# Nanobody design against spinach non-specific lipid-transfer protein

The target was the non-specific lipid-transfer protein of spinach (Spinacia oleracea).

Target sequence: GITCGMVSSKLAPCIGYLKGGPLGGGCCGGIKALNAAAATTPDRKTACNCLKSAANAIKGINYGKAAGLPGMCGVHIPYAISPSTNCNAVH

Starting nanobody, numbered sequentially along the chain: QVQLVESGGGLVQAGGSLRLSCTASGYTGIPDFMAWYRQAPGKERELVAAIFEDGDTNYADSVKGRFTISRDNTKNTVSLQMDSLKPEDTAVYYCNAFGWDERRGKFREFWGQGTQVTVSS

Co-folded model of the target and the binder:
């Protein structure tokens, strides 16, 4: 299953990019690994809630970059990564 | 009660070196992300270098080859070795740590107070 510790470690390389820096070399790999690990609806809901919680904790996120990041990495995420995302609607 | 305390800043001539250090005292576990940012007068804070739990690193293009970030996970200390310093490296340097706090069940981000680095020509 998915834990927020796993979400944190897999997506940490993306944080610098989301705050206006260069894209970290491990960022896309982390996104792909997390997407593959979220195999069930409960896993996807858990990942969503972890991402929502992370978005609430971090100041200075460029949400335009956050919206584009999954596509840059060739991954489809069926919800917005934001402090206000409705994770209950995730299937 | 987590505090990030920077040290090692100061005045140095161009071409010189400084080593910055920061300890995340009171942090339970190992931060997923530790980093140095800098802010020059009139400019936005920018990422200088980051180091992850697994030891991978990322550097701003302007410092690649001159700066080296490292971490000591036993003390939750991150260091920045700054060589071949240039006047444009003059800024306040801030330590940053981020990760999942298992005990509190939430993500937490922490910033240091900053340390001044001044590079004279």
């Amino acid at each position: 299953g998915i834990t927020c510790g796993m979400v944190s470690s897999k997506l940490a390389p993306c944080i610098g990019y989301l705050k206006g820096g260069p894209l970290g070399g491990g960022c896309c790999g982390g996104i792909k690994a997390l997407n593959a690990a979220a195999a069930t609806t409960p896993d996807r809901k858990t990942a969503c809630n972890c991402l929502k919680s992370a978005a609430n904790a971090i100041k200075g996120i460029n949400y335009g970059k956050a919206a584009g990041l999954p596509g840059m990495c060739g991954v489809h995420i069926p919800y917005a990564i934001s402090p206000s995302t409705n994770c209950n609607a995730v299937h | 009660q987590v505090q990030l305390v920077e040290s090692g800043g100061g005045l140095v001539q161009a071409g010189g070196s400084l080593r910055l250090s920061c300890t995340a005292s009171g942090y339970t576990g190992i931060p997923d992300f530790m980093a140095w940012y800098r802010q020059a007068p009139g400019k936005e804070r920018e990422l200088v270098a980051a180091i992850f739990e697994d030891g991978d690193t990322n550097y701003a293009d302007s410092v690649k080859g001159r700066f080296t970030i490292s971490r000591d996970n036993t003390k939750n200390t991150v260091s920045l070795q700054m060589d071949s310093l240039k006047p444009e490296d003059t800024a306040v340097y801030y330590c940053n740590a981020f990760g999942w706090d298992e005990r509190r069940g939430k993500f937490r981000e922490f910033w240091g107070q900053g340390t001044q680095v001044t590079v004279s020509s």

All the structures and outcomes here were predicted by computer, and none was measured.

## Step 1: F52->Y

The nanobody's F52, in CDR2, rested against A12 and P13 on a target helix. With tyrosine in its place, the design scored above the starting sequence and became the baseline.

Y52 kept that packing and added a hydrogen bond to the backbone of the target's P13. Tyrosine is phenylalanine plus a hydroxyl, so the gain may have come from adding a polar group without giving up the ring.

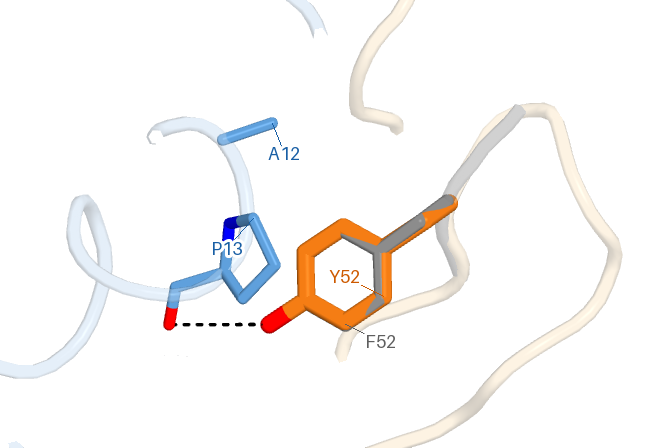
F52->Y beside the target's A12 and P13, with the old side chain in gray, the new one in orange and target residues in blue. Throughout, dashed lines are the polar contacts of just the one model drawn; the text counts only contacts that most of the models share.

## Step 2: F107->P

In CDR3, F107 lay across the target's C4, S8, C50, S53 and A54, bridging helices that are far apart in sequence. The proline variant scored far below the baseline.

No reliable binding pose emerged, so its contacts could not be read. Proline has little of phenylalanine's reach and also restricts the backbone, and either could have been costly.

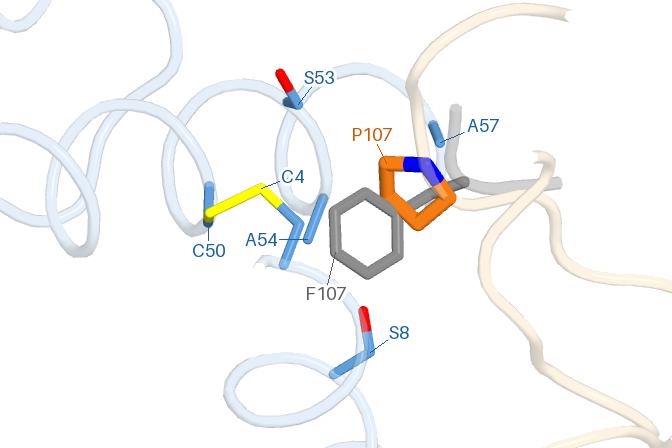
F107->P with the target's C4, S8, C50, S53, A54 and A57.

## Step 3: N58->D

N58, in the nanobody's CDR2, only grazed the target's P22, L23 and G24. Swapping it for aspartate lifted the score far above the baseline, and D58 was carried forward alongside Y52.

D58 settled against the target's G24 and hydrogen-bonded to the backbone of G25. Glycines leave a loop's backbone exposed, and a carboxylate is a good acceptor for backbone NH groups, which probably helped. Elsewhere, the nanobody's D32 gained contact with the target's S9, while its L47 left the target's G16 and its Y52 lost the hydrogen bond to P13.

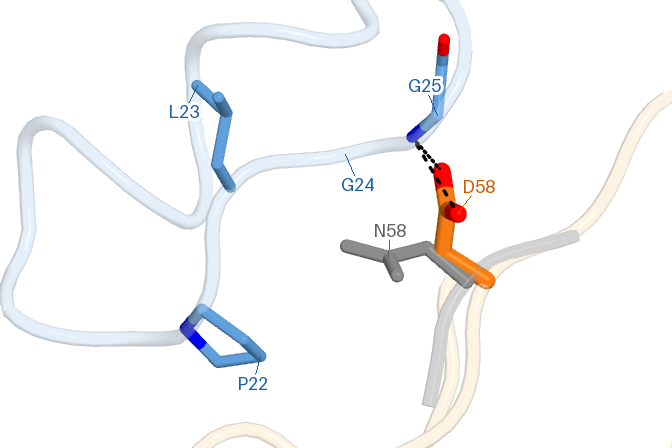
N58->D beside the target's P22, L23, G24 and G25.

## Step 4: E109->D

E109, in CDR3, formed a salt bridge with the target's K19, leaned on I58 and hydrogen-bonded to the backbone of K59. The design with aspartate came in above the baseline and replaced it, now carrying F52->Y + N58->D + E109->D.

D109 kept the salt bridge and the hydrogen bond. It packed against K59 instead of I58 and also bonded to K59 through its own backbone, while the nanobody's framework residue W111 came to rest on the target's K19. Offering the same charge on a shorter side chain may have let this stretch of the nanobody sit closer.

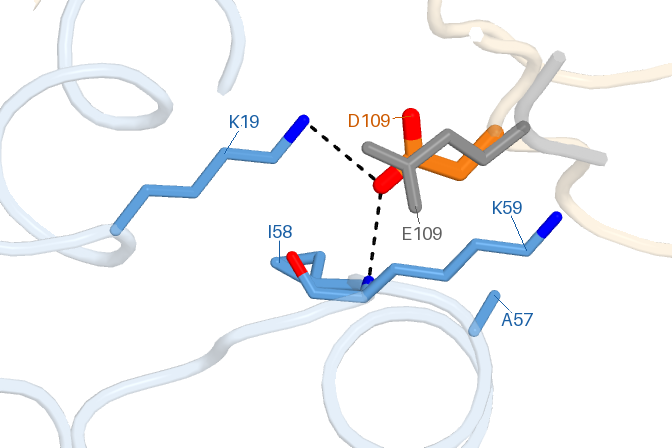
E109->D among the target's K19, A57, I58 and K59.

## Step 5: D58->E

The nanobody's D58 touched the target's G24 and bonded to the backbone of G25. Lengthening it to glutamate put the score far below the baseline.

E58 made the same contacts, and the only listed loss was between the nanobody's D32 and the target's S9, so contacts explained little of the drop. With asparagine and glutamate both trailing aspartate, the position seemed to need negative charge and short reach together.

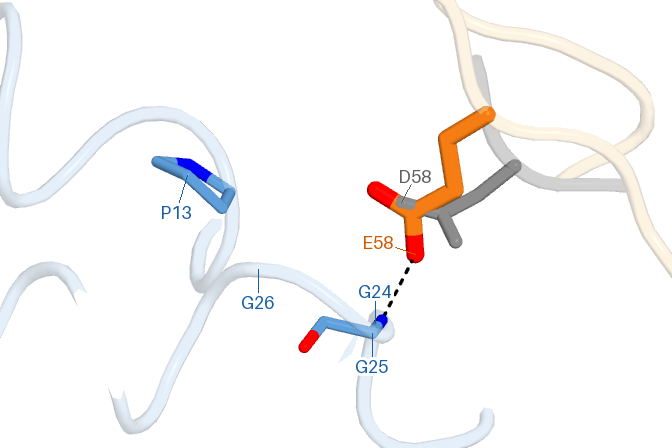
D58->E with the target's P13, G24, G25 and G26.

## Step 6: F107->M

Methionine replaced the CDR3 phenylalanine that covered the target's C4, S8, C50, S53 and A54. This variant scored below the baseline.

M107 reached that whole patch, added V7 and made a backbone hydrogen bond to S53. The nanobody's F98 also picked up the target's A54, although D109 stopped packing on K59. More contacts did not mean a higher score, perhaps because a flexible chain pays more to settle into place than a flat, rigid ring does.

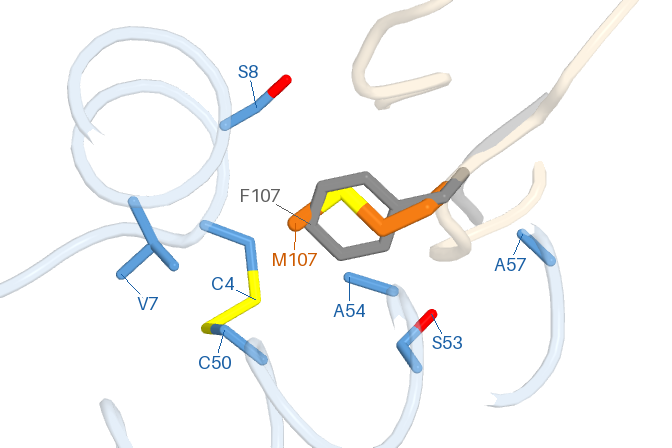
F107->M against the target's C4, V7, S8, C50, S53, A54 and A57.

## Step 7: G99->S

G99, in CDR3, made only glancing contact with the target's S8. Serine there dropped the design far below the baseline.

S99 was just as peripheral, and the contacts gave no explanation. Glycine can adopt backbone angles that other residues find difficult, so it may have been shaping the loop between the nanobody's F98 and W100, which both touched the target.

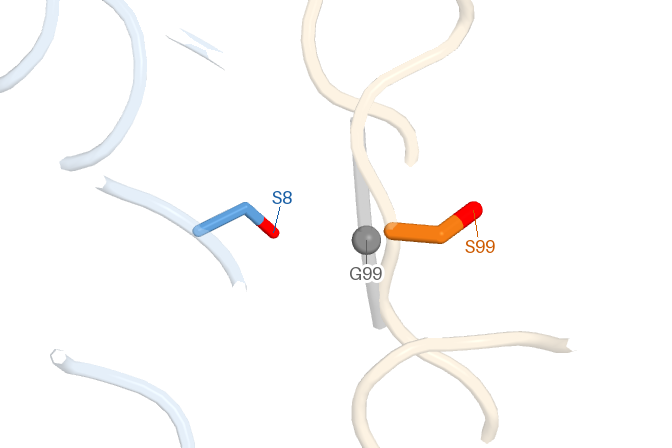
G99->S near the target's S8.

## Step 8: Y52->A

The ring of Y52, in CDR2, sat on the target's A12 and P13. Trimmed to alanine, the design scored far below the baseline.

A52 had no consistent contact with the target. Aromatic rings pack well against proline, and a lone methyl group was probably too short to reach this surface.

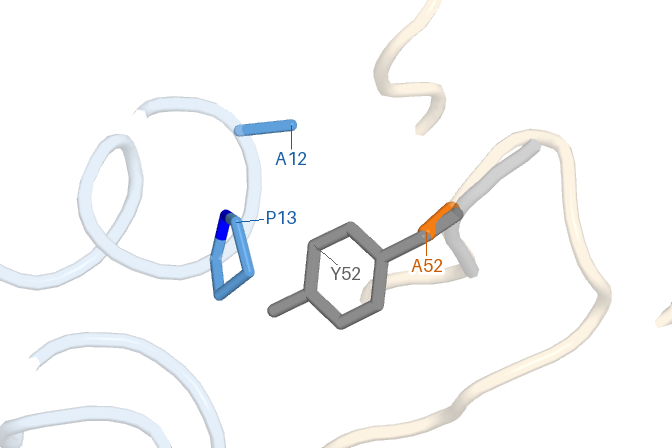
Y52->A beside the target's A12 and P13.

## Step 9: D32->Y

D32, in CDR1, hydrogen-bonded to the target's S8 and nestled against S8 and S9. The score with tyrosine fell far below the baseline.

The prediction could not place this variant with confidence. A small carboxylate pairs readily with a serine hydroxyl, whereas a bulky ring may not have fitted so close to the helix.

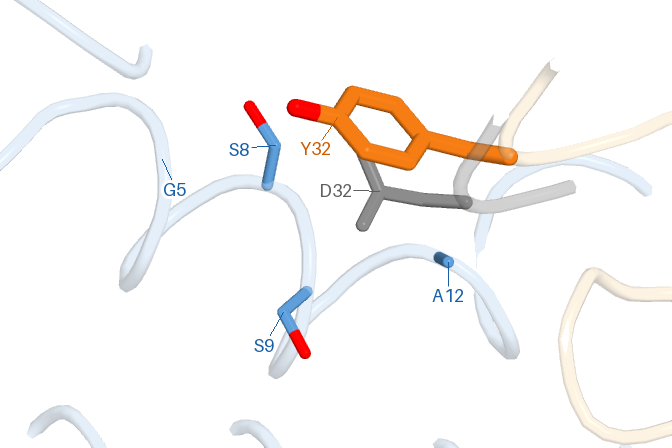
D32->Y with the target's G5, S8, S9 and A12.

## Step 10: Y52->F

This swap returned the nanobody's Y52, which lay on the target's A12 and P13, to its original phenylalanine. The result was a score far below the baseline.

F52 still packed on the same residues, but the nanobody's D109 lost its packing on the target's K59 and the bond from its own backbone. The hydroxyl apparently mattered even though the baseline no longer showed its hydrogen bond to P13. It may have influenced how the whole nanobody sat, but the local contacts did not account for the gap.

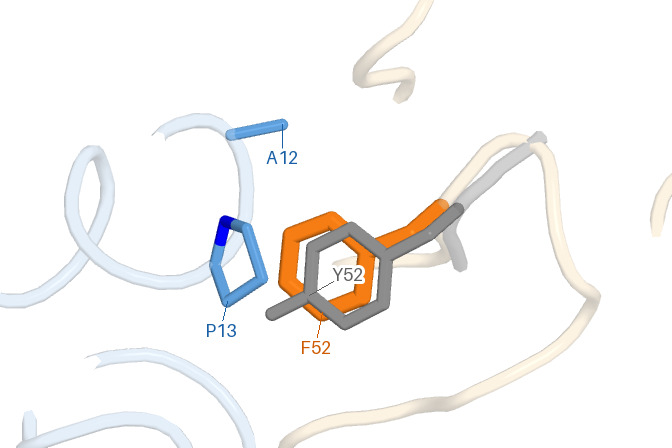
Y52->F next to the target's A12 and P13.

## Step 11: F107->Q

Glutamine took the place of the nanobody's F107, the ring spanning the target's C4, S8, C50, S53 and A54. It scored far below the baseline.

There was no trustworthy pose to inspect. Glutamine is about as long as methionine, which had cost less, so its polar amide was probably a poor match for the cysteines and alanine of this patch.

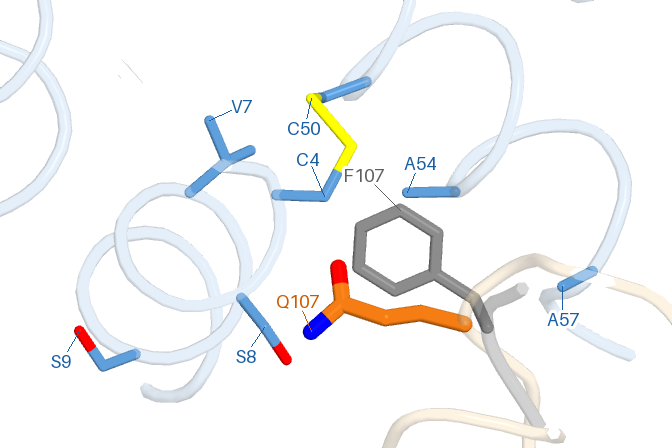
F107->Q, with the variant overlaid on the baseline's pose, beside the target's C4, V7, S8, S9, C50, A54 and A57.

## Step 12: G99->Y

G99, which just brushed the target's S8 from CDR3, was exchanged for tyrosine. The design landed below the baseline.

Y99 hardly met S8 either. The nanobody's W100 lost its backbone hydrogen bond to S8, and D109 no longer packed on the target's K59. Tyrosine cost less than the much smaller serine, so crowding alone was an unlikely cause. A loop that preferred glycine's backbone freedom would fit both losses, though it would not explain their order.

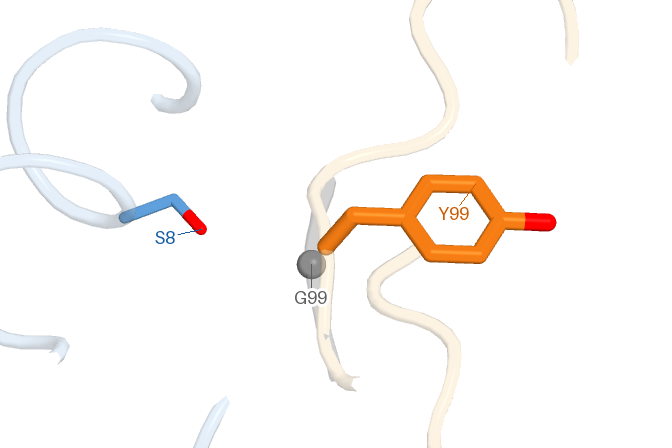
G99->Y near the target's S8.

## Step 13: N96->G

At the base of CDR3, N96 hydrogen-bonded to the target's K19. Removing its side chain sent the score far below the baseline.

G96 made no lasting contact, and CDR1 slipped too, with D32 losing the target's S9 and F33 losing A12. The asparagine probably helped hold K19 alongside the nanobody's D109, and glycine may also have loosened the foot of the loop.

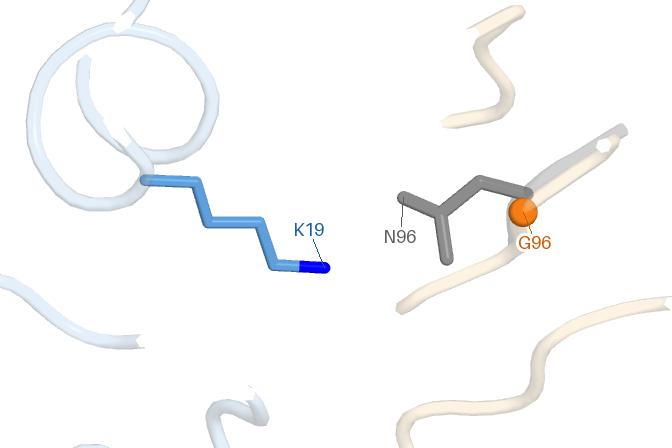
N96->G beside the target's K19.

## Step 14: D109->F

The nanobody's D109 paired with the charge of the target's K19, and both packed against and hydrogen-bonded to K59. Phenylalanine at this position scored far below the baseline.

The model found no dependable pose. A nonpolar ring can make neither a salt bridge nor side-chain hydrogen bonds, which likely made it a poor partner for these lysines.

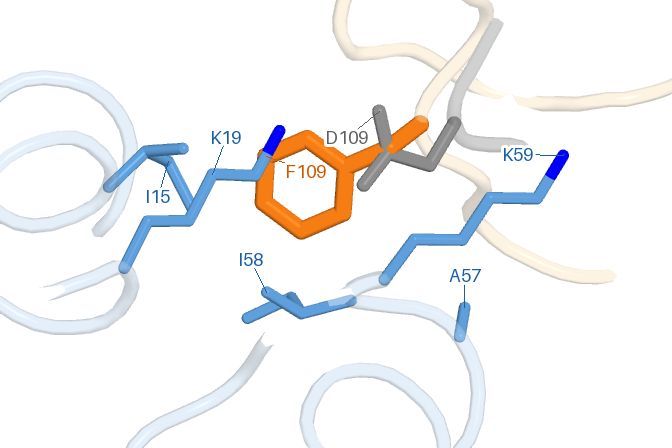
D109->F, with the variant overlaid on the baseline's pose, among the target's I15, K19, A57, I58 and K59.

## Step 15: D109->G

Glycine replaced the same CDR3 aspartate, the partner of the target's K19 and K59. Its score was far below the baseline.

G109 did not engage the target steadily. The nanobody's W111 came off K19 and its F33 off A12, although F98 gained the target's A57. Since tiny and bulky replacements both fared badly, the missing carboxylate was the likeliest common cause.

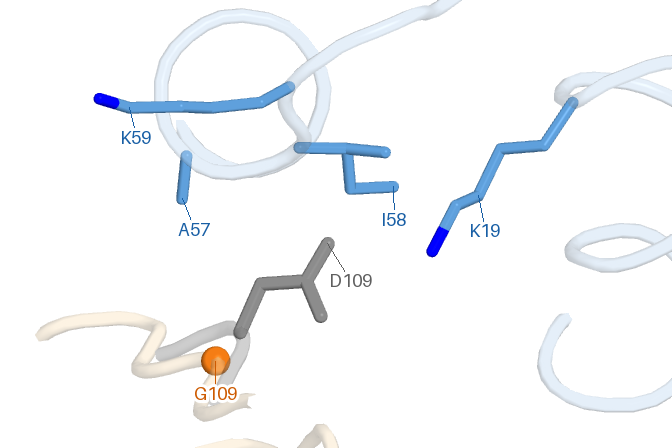
D109->G with the target's K19, A57, I58 and K59.

## Step 16: F107->I

The nanobody's F107, in contact with the target's C4, S8, C50, S53 and A54, became isoleucine. That left the design far below the baseline.

I107 reached only S8 and A54. The nanobody's D58 also lost its hold on the target's G24 and G25, and D109 lost the bond from its backbone to K59. Being hydrophobic seemed insufficient here, as the short, branched side chain missed the cysteines that phenylalanine and methionine both reached.

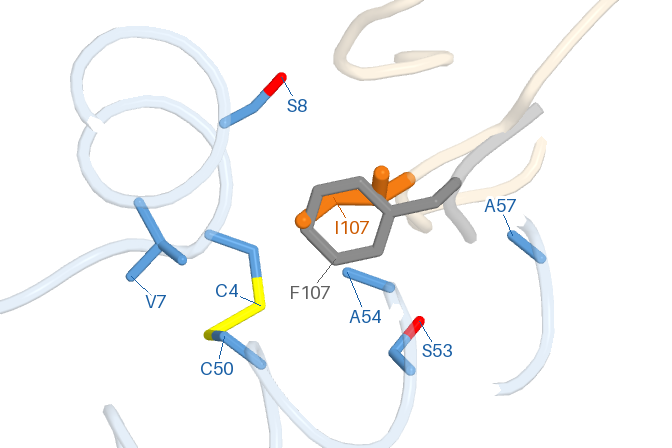
F107->I against the target's C4, V7, S8, C50, S53, A54 and A57.

## Step 17: F98->L

F98, in CDR3, lay against the target's I15 and I58. With leucine, the design scored far below the baseline.

L98 still touched both isoleucines, but the nanobody's N96 lost its hydrogen bond to the target's K19, and D109 lost its packing and its own backbone bond to K59. The larger ring may have acted as a spacer that kept those polar neighbors aligned.

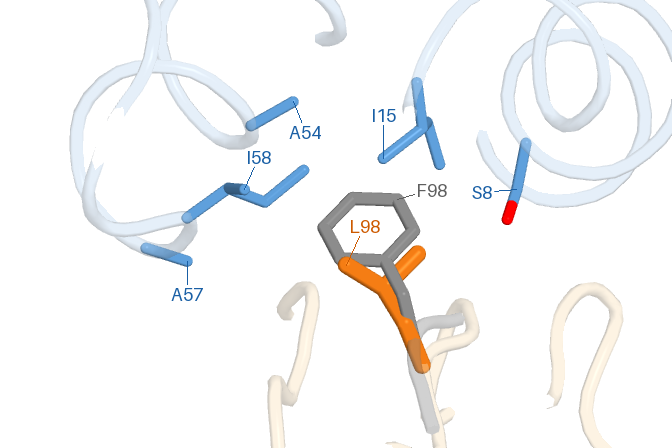
F98->L with the target's S8, I15, A54, A57 and I58.

## The resulting design: F52->Y + N58->D + E109->D

The best design overall was the one reached in step 4. It scored far above the starting nanobody, and its interface was predicted with confidence.

Final sequence: QVQLVESGGGLVQAGGSLRLSCTASGYTGIPDFMAWYRQAPGKERELVAAIYEDGDTDYADSVKGRFTISRDNTKNTVSLQMDSLKPEDTAVYYCNAFGWDERRGKFRDFWGQGTQVTVSS

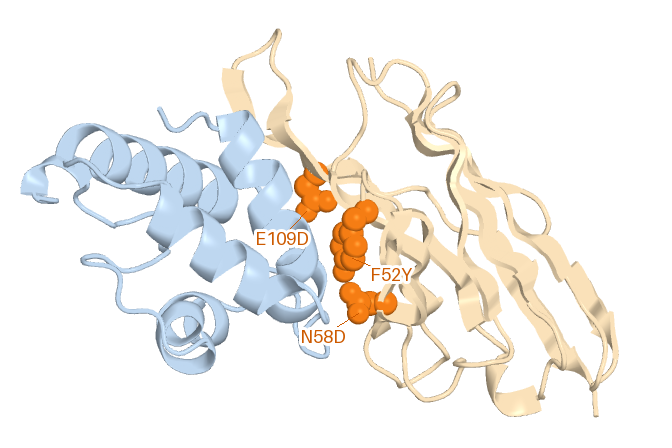
The whole final complex, with the target in pale blue, the nanobody in pale orange and the side chains that differ from the start as orange spheres.

## What this target wants from a binder

The predictions favored aromatic rings on the target's helices. In the nanobody, that meant F107 over the patch around the target's C4, C50 and A54, F98 against I15 and I58, and Y52, hydroxyl included, on A12 and P13. The nanobody's F33, W100 and W111 also packed against the target, but were never varied.

Around those rings, the predictions favored short polar side chains: D32 at the target's S8 and S9, D58 at the G24 and G25 loop, and D109 at K19 and K59, with N96 also holding K19. Aspartate outscored glutamate at both 58 and 109.

The swaps to avoid, by these predictions, were those that replaced the rings with smaller or more flexible groups, put bulk at the nanobody's position 32, removed the polar partners of the target's K19, or gave G99 a side chain. Several such swaps kept their local contacts and still scored lower, so exact length and shape appeared to count for more than simply touching the same residues.